A protein surface that mixes acidic, basic and greasy side chains poses a chemical problem: a binder must cover the nonpolar patches while compensating the polar groups it strips of water. The target here, ribosome-binding factor A from the Parcubacteria group, presents such a mixture across helices, strands and loops. All structures and outcomes below are predictions from computer models, and none has been checked by experiment.

Target sequence: MPSELRREKIENLLREELAKILDRDIEFPGRTIVTVTRVKSSVDGHYANAYVSILGADPAGALAALKKTIYHIQKSVNKKIRIRPVPRIAFKIDAEEFNRERVEKRIAVLKRKGEL

Starting binder: MSELEKIAKKLKKEIKKTLGGDVSNLRIEEIERKNGGKRFMVKGDDDDVVFIFIFTTDPKNPEEDLDEFAKQVAKELKKQKKRKKEEEEEEEEE

Each mutant carries one or more swaps in the binder and is compared with the template, the best design so far. The first template is the starting binder, which the model cannot place reliably on the target.

## Mutant 1

Problem: What follows from Ile54 to Met in strand 3, Asp65 to Glu in a loop and Glu91 to Ser in helix 2?

Solution: The mutant scores below the template and is dropped. Neither has a trustworthy bound arrangement, so contacts cannot explain the difference.

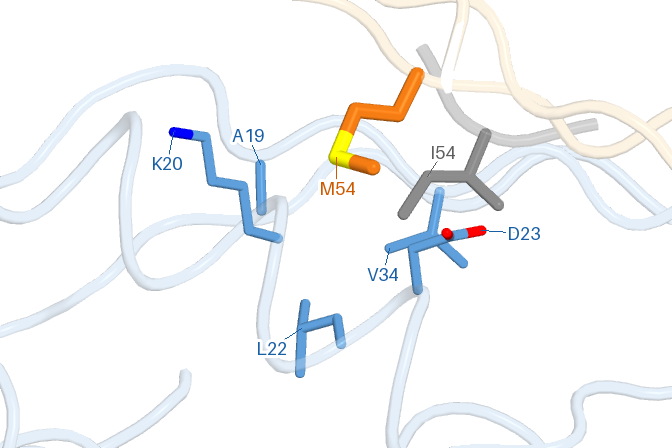
Ile54 to Met near target Leu22, Asp23 and Val34, with the old side chain gray, the new one orange and target residues blue. Dashes in these pictures mark polar contacts in a single prediction; only those that persist from model to model count as bonds in the text.

## Mutant 2

Problem: Does Glu91 to Asp matter on its own?

Solution: The swap is predicted to be harmless but no help, and the template stays. The side chain shortens and keeps its charge, while the binder still finds no definite position.

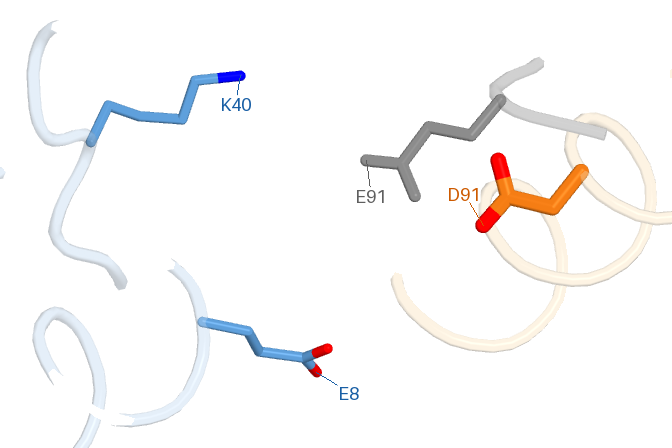
Glu91 to Asp, with target Glu8 and Lys40.

## Mutant 3

Problem: What about Met41 to Ser in strand 2 with Phe69 to Ile in helix 2?

Solution: Predicted affinity hardly moves, and neither swap is kept. Both shrink nonpolar side chains, but docking remains too uncertain to reveal their roles.

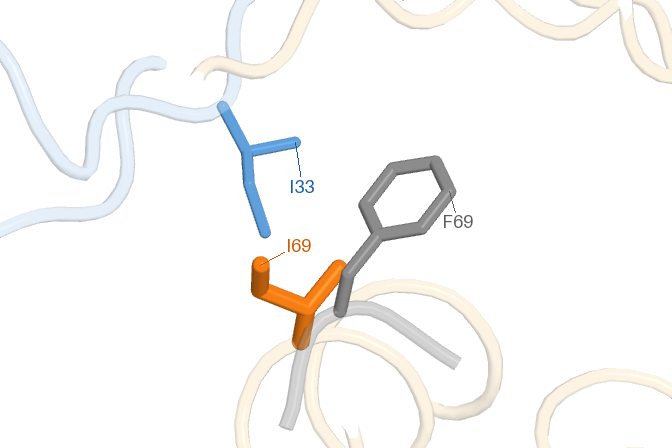
Phe69 to Ile, with target Ile33.

## Mutant 4

Problem: How does the binder respond to Arg39 to Gln in strand 2?

Solution: This swap is expected to enhance affinity greatly, and the mutant becomes the template. A well-defined complex appears, in which Gln39 hydrogen-bonds to the side chain of target Asp23 and the backbone of target Asp23, Ile26 and Phe28, where a helix runs into a loop.

Arginine might seem the natural partner for an acidic site. However, glutamine's shorter, neutral amide can both donate and accept hydrogen bonds, which probably suits this exposed backbone better.

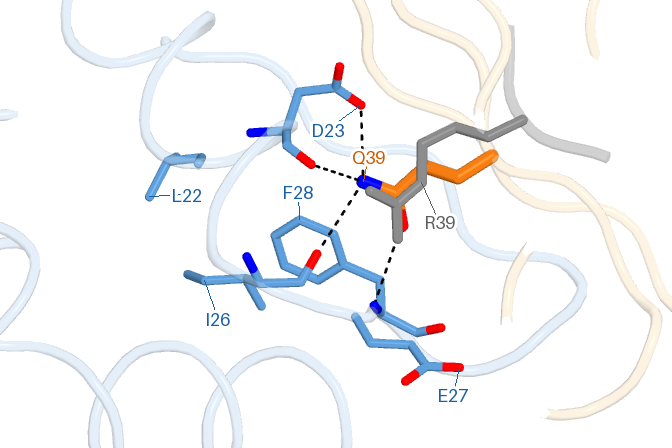
Arg39 to Gln, with target Asp23, Ile26 and Phe28.

## Mutant 5

Problem: What happens in strand 3 with Phe53 to Leu and Ile54 to Met?

Solution: Predicted affinity falls sharply, so the template stands. There, Phe53 rests on target Thr35, while Ile54 nestles against target Leu22, Asp23 and Phe28 and pairs its backbone with target Val34. The mutant has no reliable placement. Both replacements are nonpolar, suggesting that shape matters, though either could be responsible.

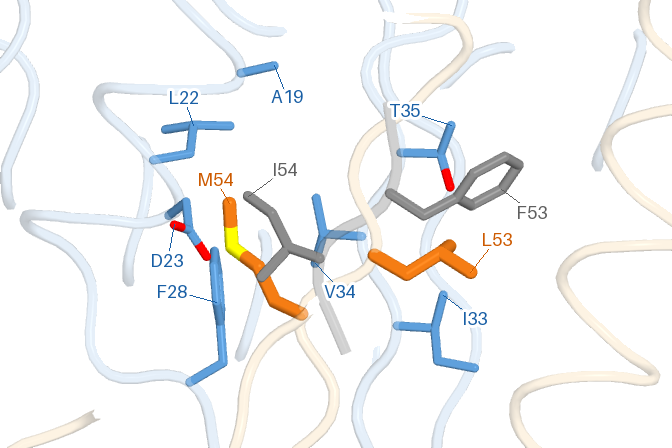
Phe53 to Leu and Ile54 to Met, with target Leu22, Phe28, Val34 and Thr35.

## Mutant 6

Problem: How does Phe53 to Trp fare alongside Lys82 to Ser in helix 2?

Solution: The pair is predicted to impair binding severely and is discarded. Removing Lys82 should ease its repulsion with target Arg100, yet the complex loses definition. Tryptophan may be too bulky for phenylalanine's place on target Thr35, but its effect is not isolated.

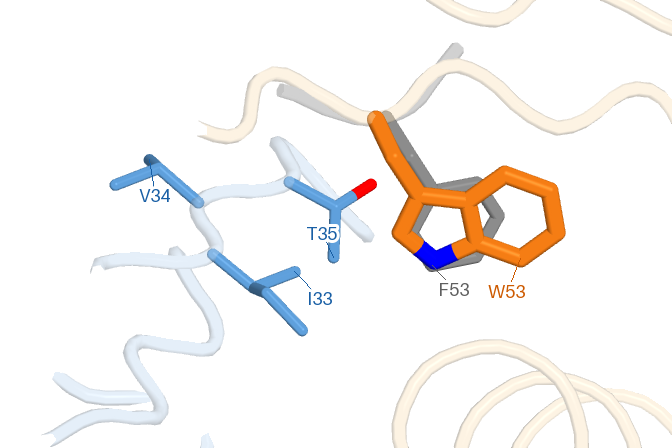
Phe53 to Trp, with target Ile33, Val34 and Thr35.

## Mutant 7

Problem: What comes of Arg33 to Gln in strand 1 with Phe53 to Asn?

Solution: The mutant scores far below the template and is set aside. Binder Arg33 normally hydrogen-bonds to the backbone of target Asp23 and Ile26 and lies against target Glu27, while Phe53 covers target Thr35. With both replaced, no dependable complex remains. Leu, Trp and Asn at position 53 all accompany large losses, which implicates that position, although each comes with another swap.

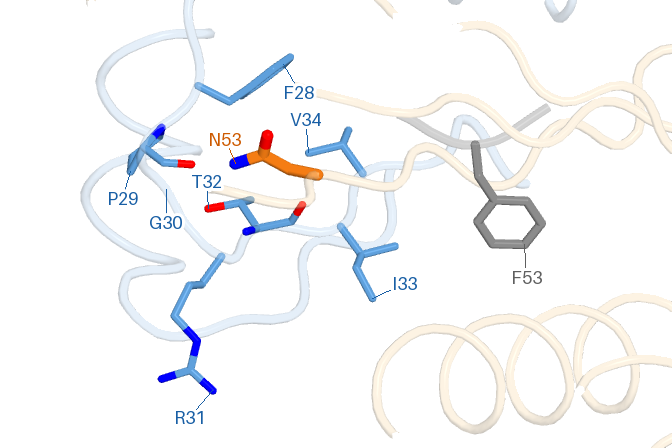
Phe53 to Asn, laid onto the template's pose, with the target stretch from Phe28 to Val34.

## Mutant 8

Problem: What is the effect of Ile31 to Lys in strand 1 and Lys43 to Glu in strand 2?

Solution: Together they are predicted to improve binding, giving a new template. Ile31 only grazes target Asp23, whereas Lys31 hydrogen-bonds to its backbone. Position 43 trades a salt bridge with target Glu16 for one with target Lys20. Binder Val50 and Ile52 also settle against this helix, although binder Arg27 comes near the like charge of target Lys20. The gain cannot be assigned to either swap alone.

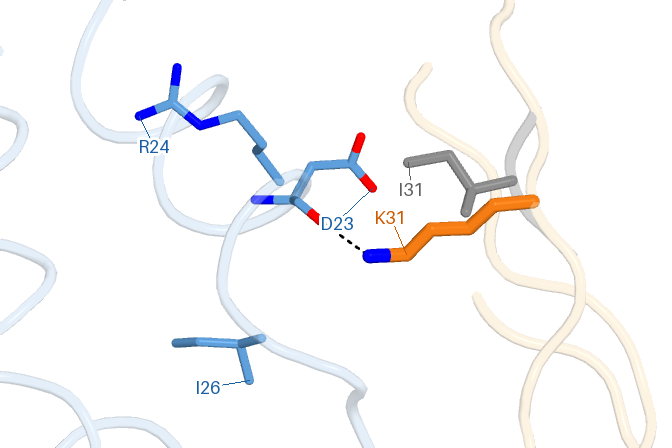
Ile31 to Lys, with target Asp23, Arg24 and Ile26.

## Mutant 9

Problem: Do Lys75 to His and Glu90 to Ala in helix 2 make a difference?

Solution: The mutant scores level with the template, which is retained. Neither position touches the target consistently before or after, which probably explains the indifference.

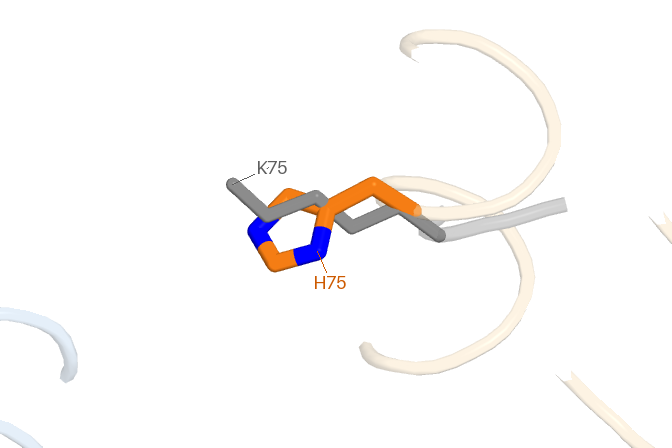
Lys75 to His, with no target residue close enough to draw.

## Mutant 10

Problem: What results from Gln39 to His with Gln72 to Val in helix 2?

Solution: The combination is expected to reduce affinity and is not kept. His39 still hydrogen-bonds to target Asp23 but loses glutamine's bonds to the target backbone, perhaps because a rigid ring cannot match the amide's geometry. Val72 keeps contact with target Ile33 but no longer reaches target Leu55. Binder Glu43 also loses its salt bridge, so the cause may be shared.

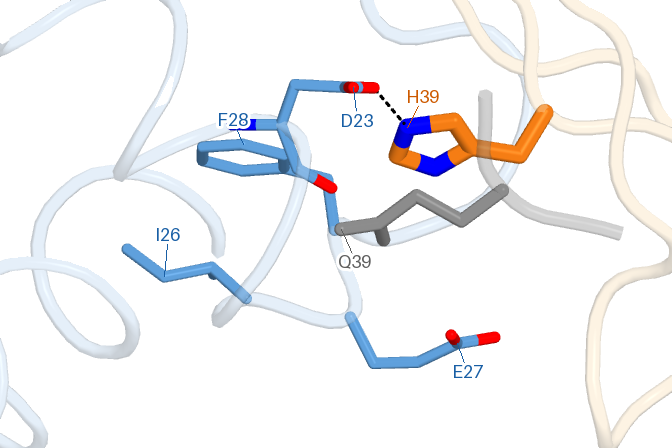
Gln39 to His, with target Asp23, Ile26 and Phe28.

## Mutant 11

Problem: And Gln39 to Leu, with nothing else changed?

Solution: This swap is predicted to be very harmful, and Gln39 stays. Leucine is similar in size, but its side chain cannot hydrogen-bond and merely brushes target Asp23 and Ile26. A new salt bridge from binder Lys31 to target Asp23 does not compensate. Taken with Arg and His, this suggests that the spot needs an amide's particular reach and polarity.

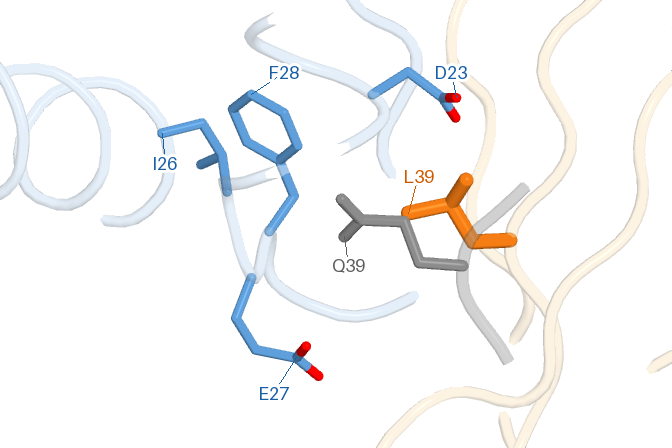
Gln39 to Leu, with target Asp23, Ile26 and Phe28.

## Mutant 12

Problem: What do Phe55 to Leu in strand 3 and Phe69 to Tyr in helix 2 bring?

Solution: Predicted affinity rises, and both swaps enter the template. Both positions lean on target Ile33 before and after, so that contact does not explain the gain. Elsewhere, binder Thr57 pairs its backbone with target Arg31, binder Arg33 forms a salt bridge with target Glu27, and the repulsion at binder Arg27 disappears. The pair may let the binder seat more comfortably.

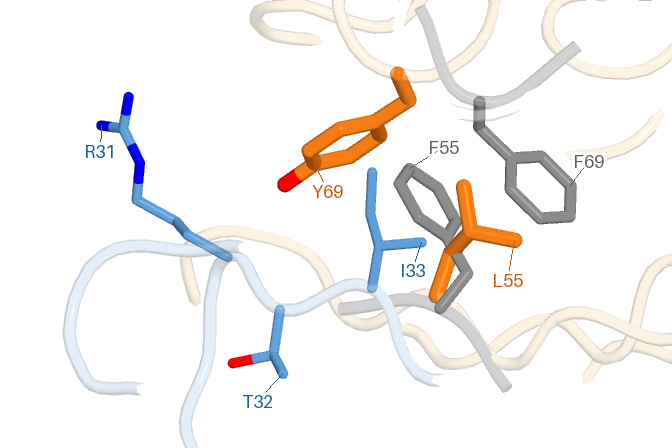
Phe55 to Leu and Phe69 to Tyr, with target Arg31, Thr32 and Ile33.

## Mutant 13

Problem: How does Ile52 to Met in strand 3 compare?

Solution: It is predicted to be harmless, with no benefit, and is not adopted. Like isoleucine, methionine lies against target Glu16 and Ala19 and hydrogen-bonds through its backbone to target Thr35. Its added reach to target Arg15 apparently counts for little.

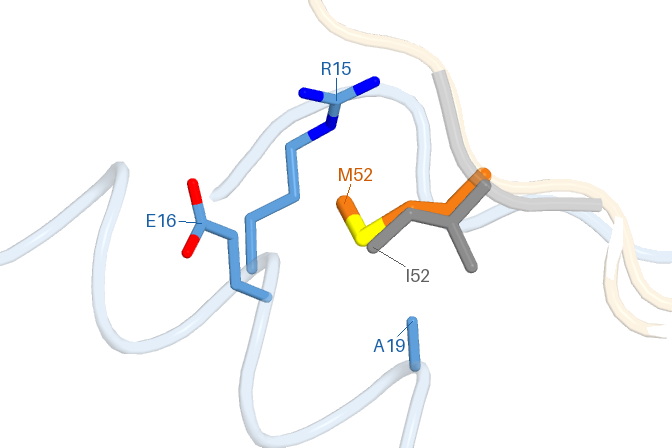
Ile52 to Met, with target Arg15, Glu16 and Ala19.

## Mutant 14

Problem: What if Ile52 to Phe comes with Thr57 to Val in a loop and Glu91 to Arg?

Solution: The mutant scores above the template and replaces it. Phe52 keeps isoleucine's contacts, Val57 gives up the backbone pairing with target Arg31, and Arg91 skims target Glu8. Binder Lys31 gains a salt bridge with target Asp23, while binder Arg33 loses its own with target Glu27 but bonds to the backbone of target Arg24. These mixed changes single out no cause.

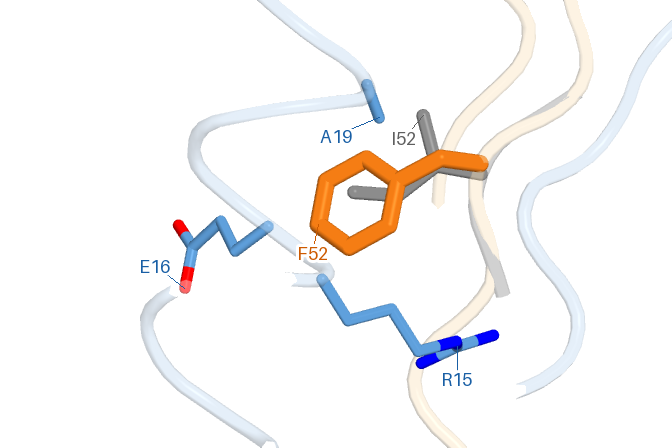
Ile52 to Phe, with target Arg15, Glu16 and Ala19.

## Mutant 15

Problem: What does Phe52 to Gln do alone?

Solution: Predicted affinity is essentially unchanged, so Phe52 remains. Gln52 preserves the packing on target Glu16 and Ala19 and adds a hydrogen bond to the Glu16 backbone, while binder Gln80 loses one to target Arg15. This partly polar surface seems to accept varied side chains.

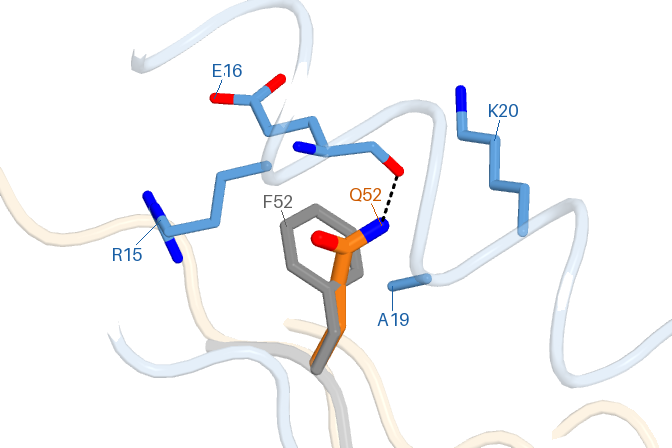
Phe52 to Gln, with target Arg15, Glu16, Ala19 and Lys20.

## Mutant 16

Problem: What happens when Phe52 to Gln is joined by Asn61 to Glu in a loop?

Solution: The pair is expected to reduce affinity steeply and is rejected. Gln52 behaves as it does alone, which points to Glu61, at least in this combination. Asn61 has no lasting target contact, whereas Glu61 forms a salt bridge with target Arg31. Meanwhile, binder Lys31 loses its bridge to target Asp23, and binder Glu76 its hydrogen bond to target Ser53. The new attraction may pull the binder out of position.

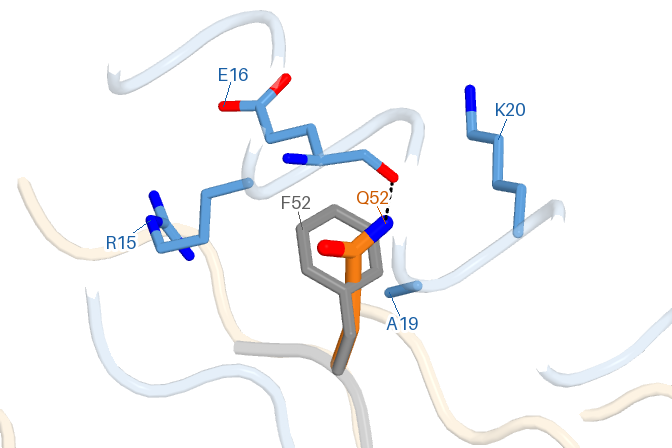
Phe52 to Gln, with target Arg15, Glu16, Ala19 and Lys20.

## Mutant 17

Problem: How does Phe52 to Gln fare with Gly21 to Ile in a loop and Gln80 to Asn in helix 2?

Solution: The trio is predicted to impair binding badly, and the template is kept. Gln80 hydrogen-bonds to target Arg15 and Thr35, but the shorter Asn80 only grazes target Thr37. Position 52 also loses its backbone bond to target Thr35. Position 21 stays clear of the target, although replacing a flexible glycine could strain the binder's fold. Since Gln52 alone is neutral, suspicion falls on the other swaps.

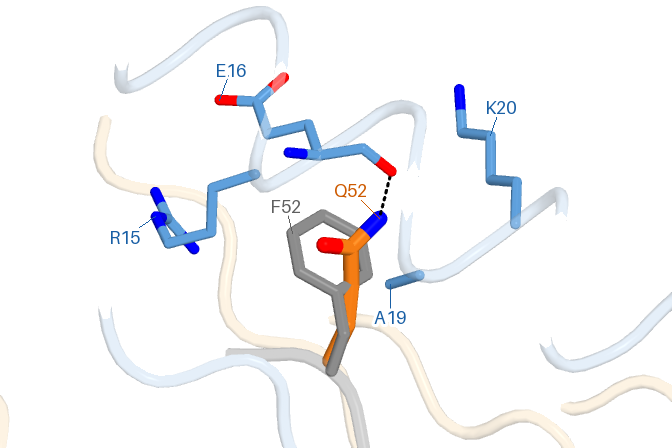
Phe52 to Gln, with target Arg15, Glu16, Ala19 and Lys20.

## What this target wants

Mutant 14 is the best design overall, scoring far above the start with a confidently modelled interface. It carries Ile31 to Lys, Arg39 to Gln, Lys43 to Glu, Ile52 to Phe, Phe55 to Leu, Thr57 to Val, Phe69 to Tyr and Glu91 to Arg.

Final binder: MSELEKIAKKLKKEIKKTLGGDVSNLRIEEKERKNGGKQFMVEGDDDDVVFFFILTVDPKNPEEDLDEYAKQVAKELKKQKKRKKEEEEEREEE

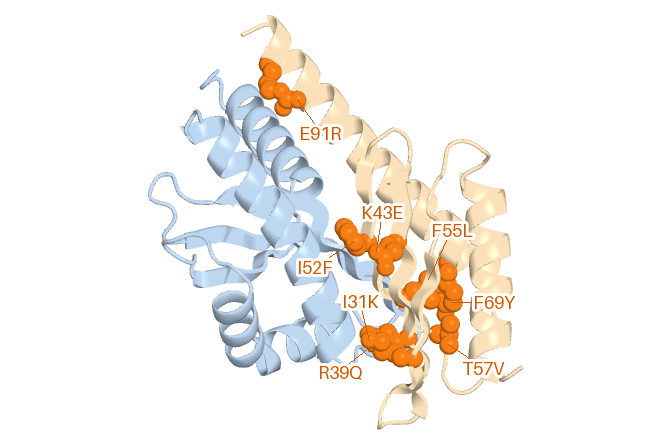
The final complex, with the target pale blue, the binder pale orange and side chains that differ from the start as orange spheres.

The predictions favor hydrogen-bond donors along the target's acidic helix end and loop, from Asp23 to Glu27. Binder Gln39 has the clearest support, with Lys31 and Arg33 beside it.

They also favor a binder strand that pairs with the target's strand edge, through Ile54 and Thr56, flanked by nonpolar packing. Binder Phe53 covers target Thr35, Ile54 meets target Leu22 and Phe28, and Leu55 and Tyr69 share target Ile33. In the binder's second helix, the long polar side chains of Glu76 and Gln80 reach target Ser53, Arg15 and Thr35. Binder position 52 tolerates Ile, Met, Phe or Gln.

The models argue against Arg or Leu at binder position 39 and against Glu at 61 alongside Gln52. Less directly, they discourage His at 39, replacing Phe53 and shortening Gln80. An extra salt bridge appears worthwhile only if it leaves the existing interface intact.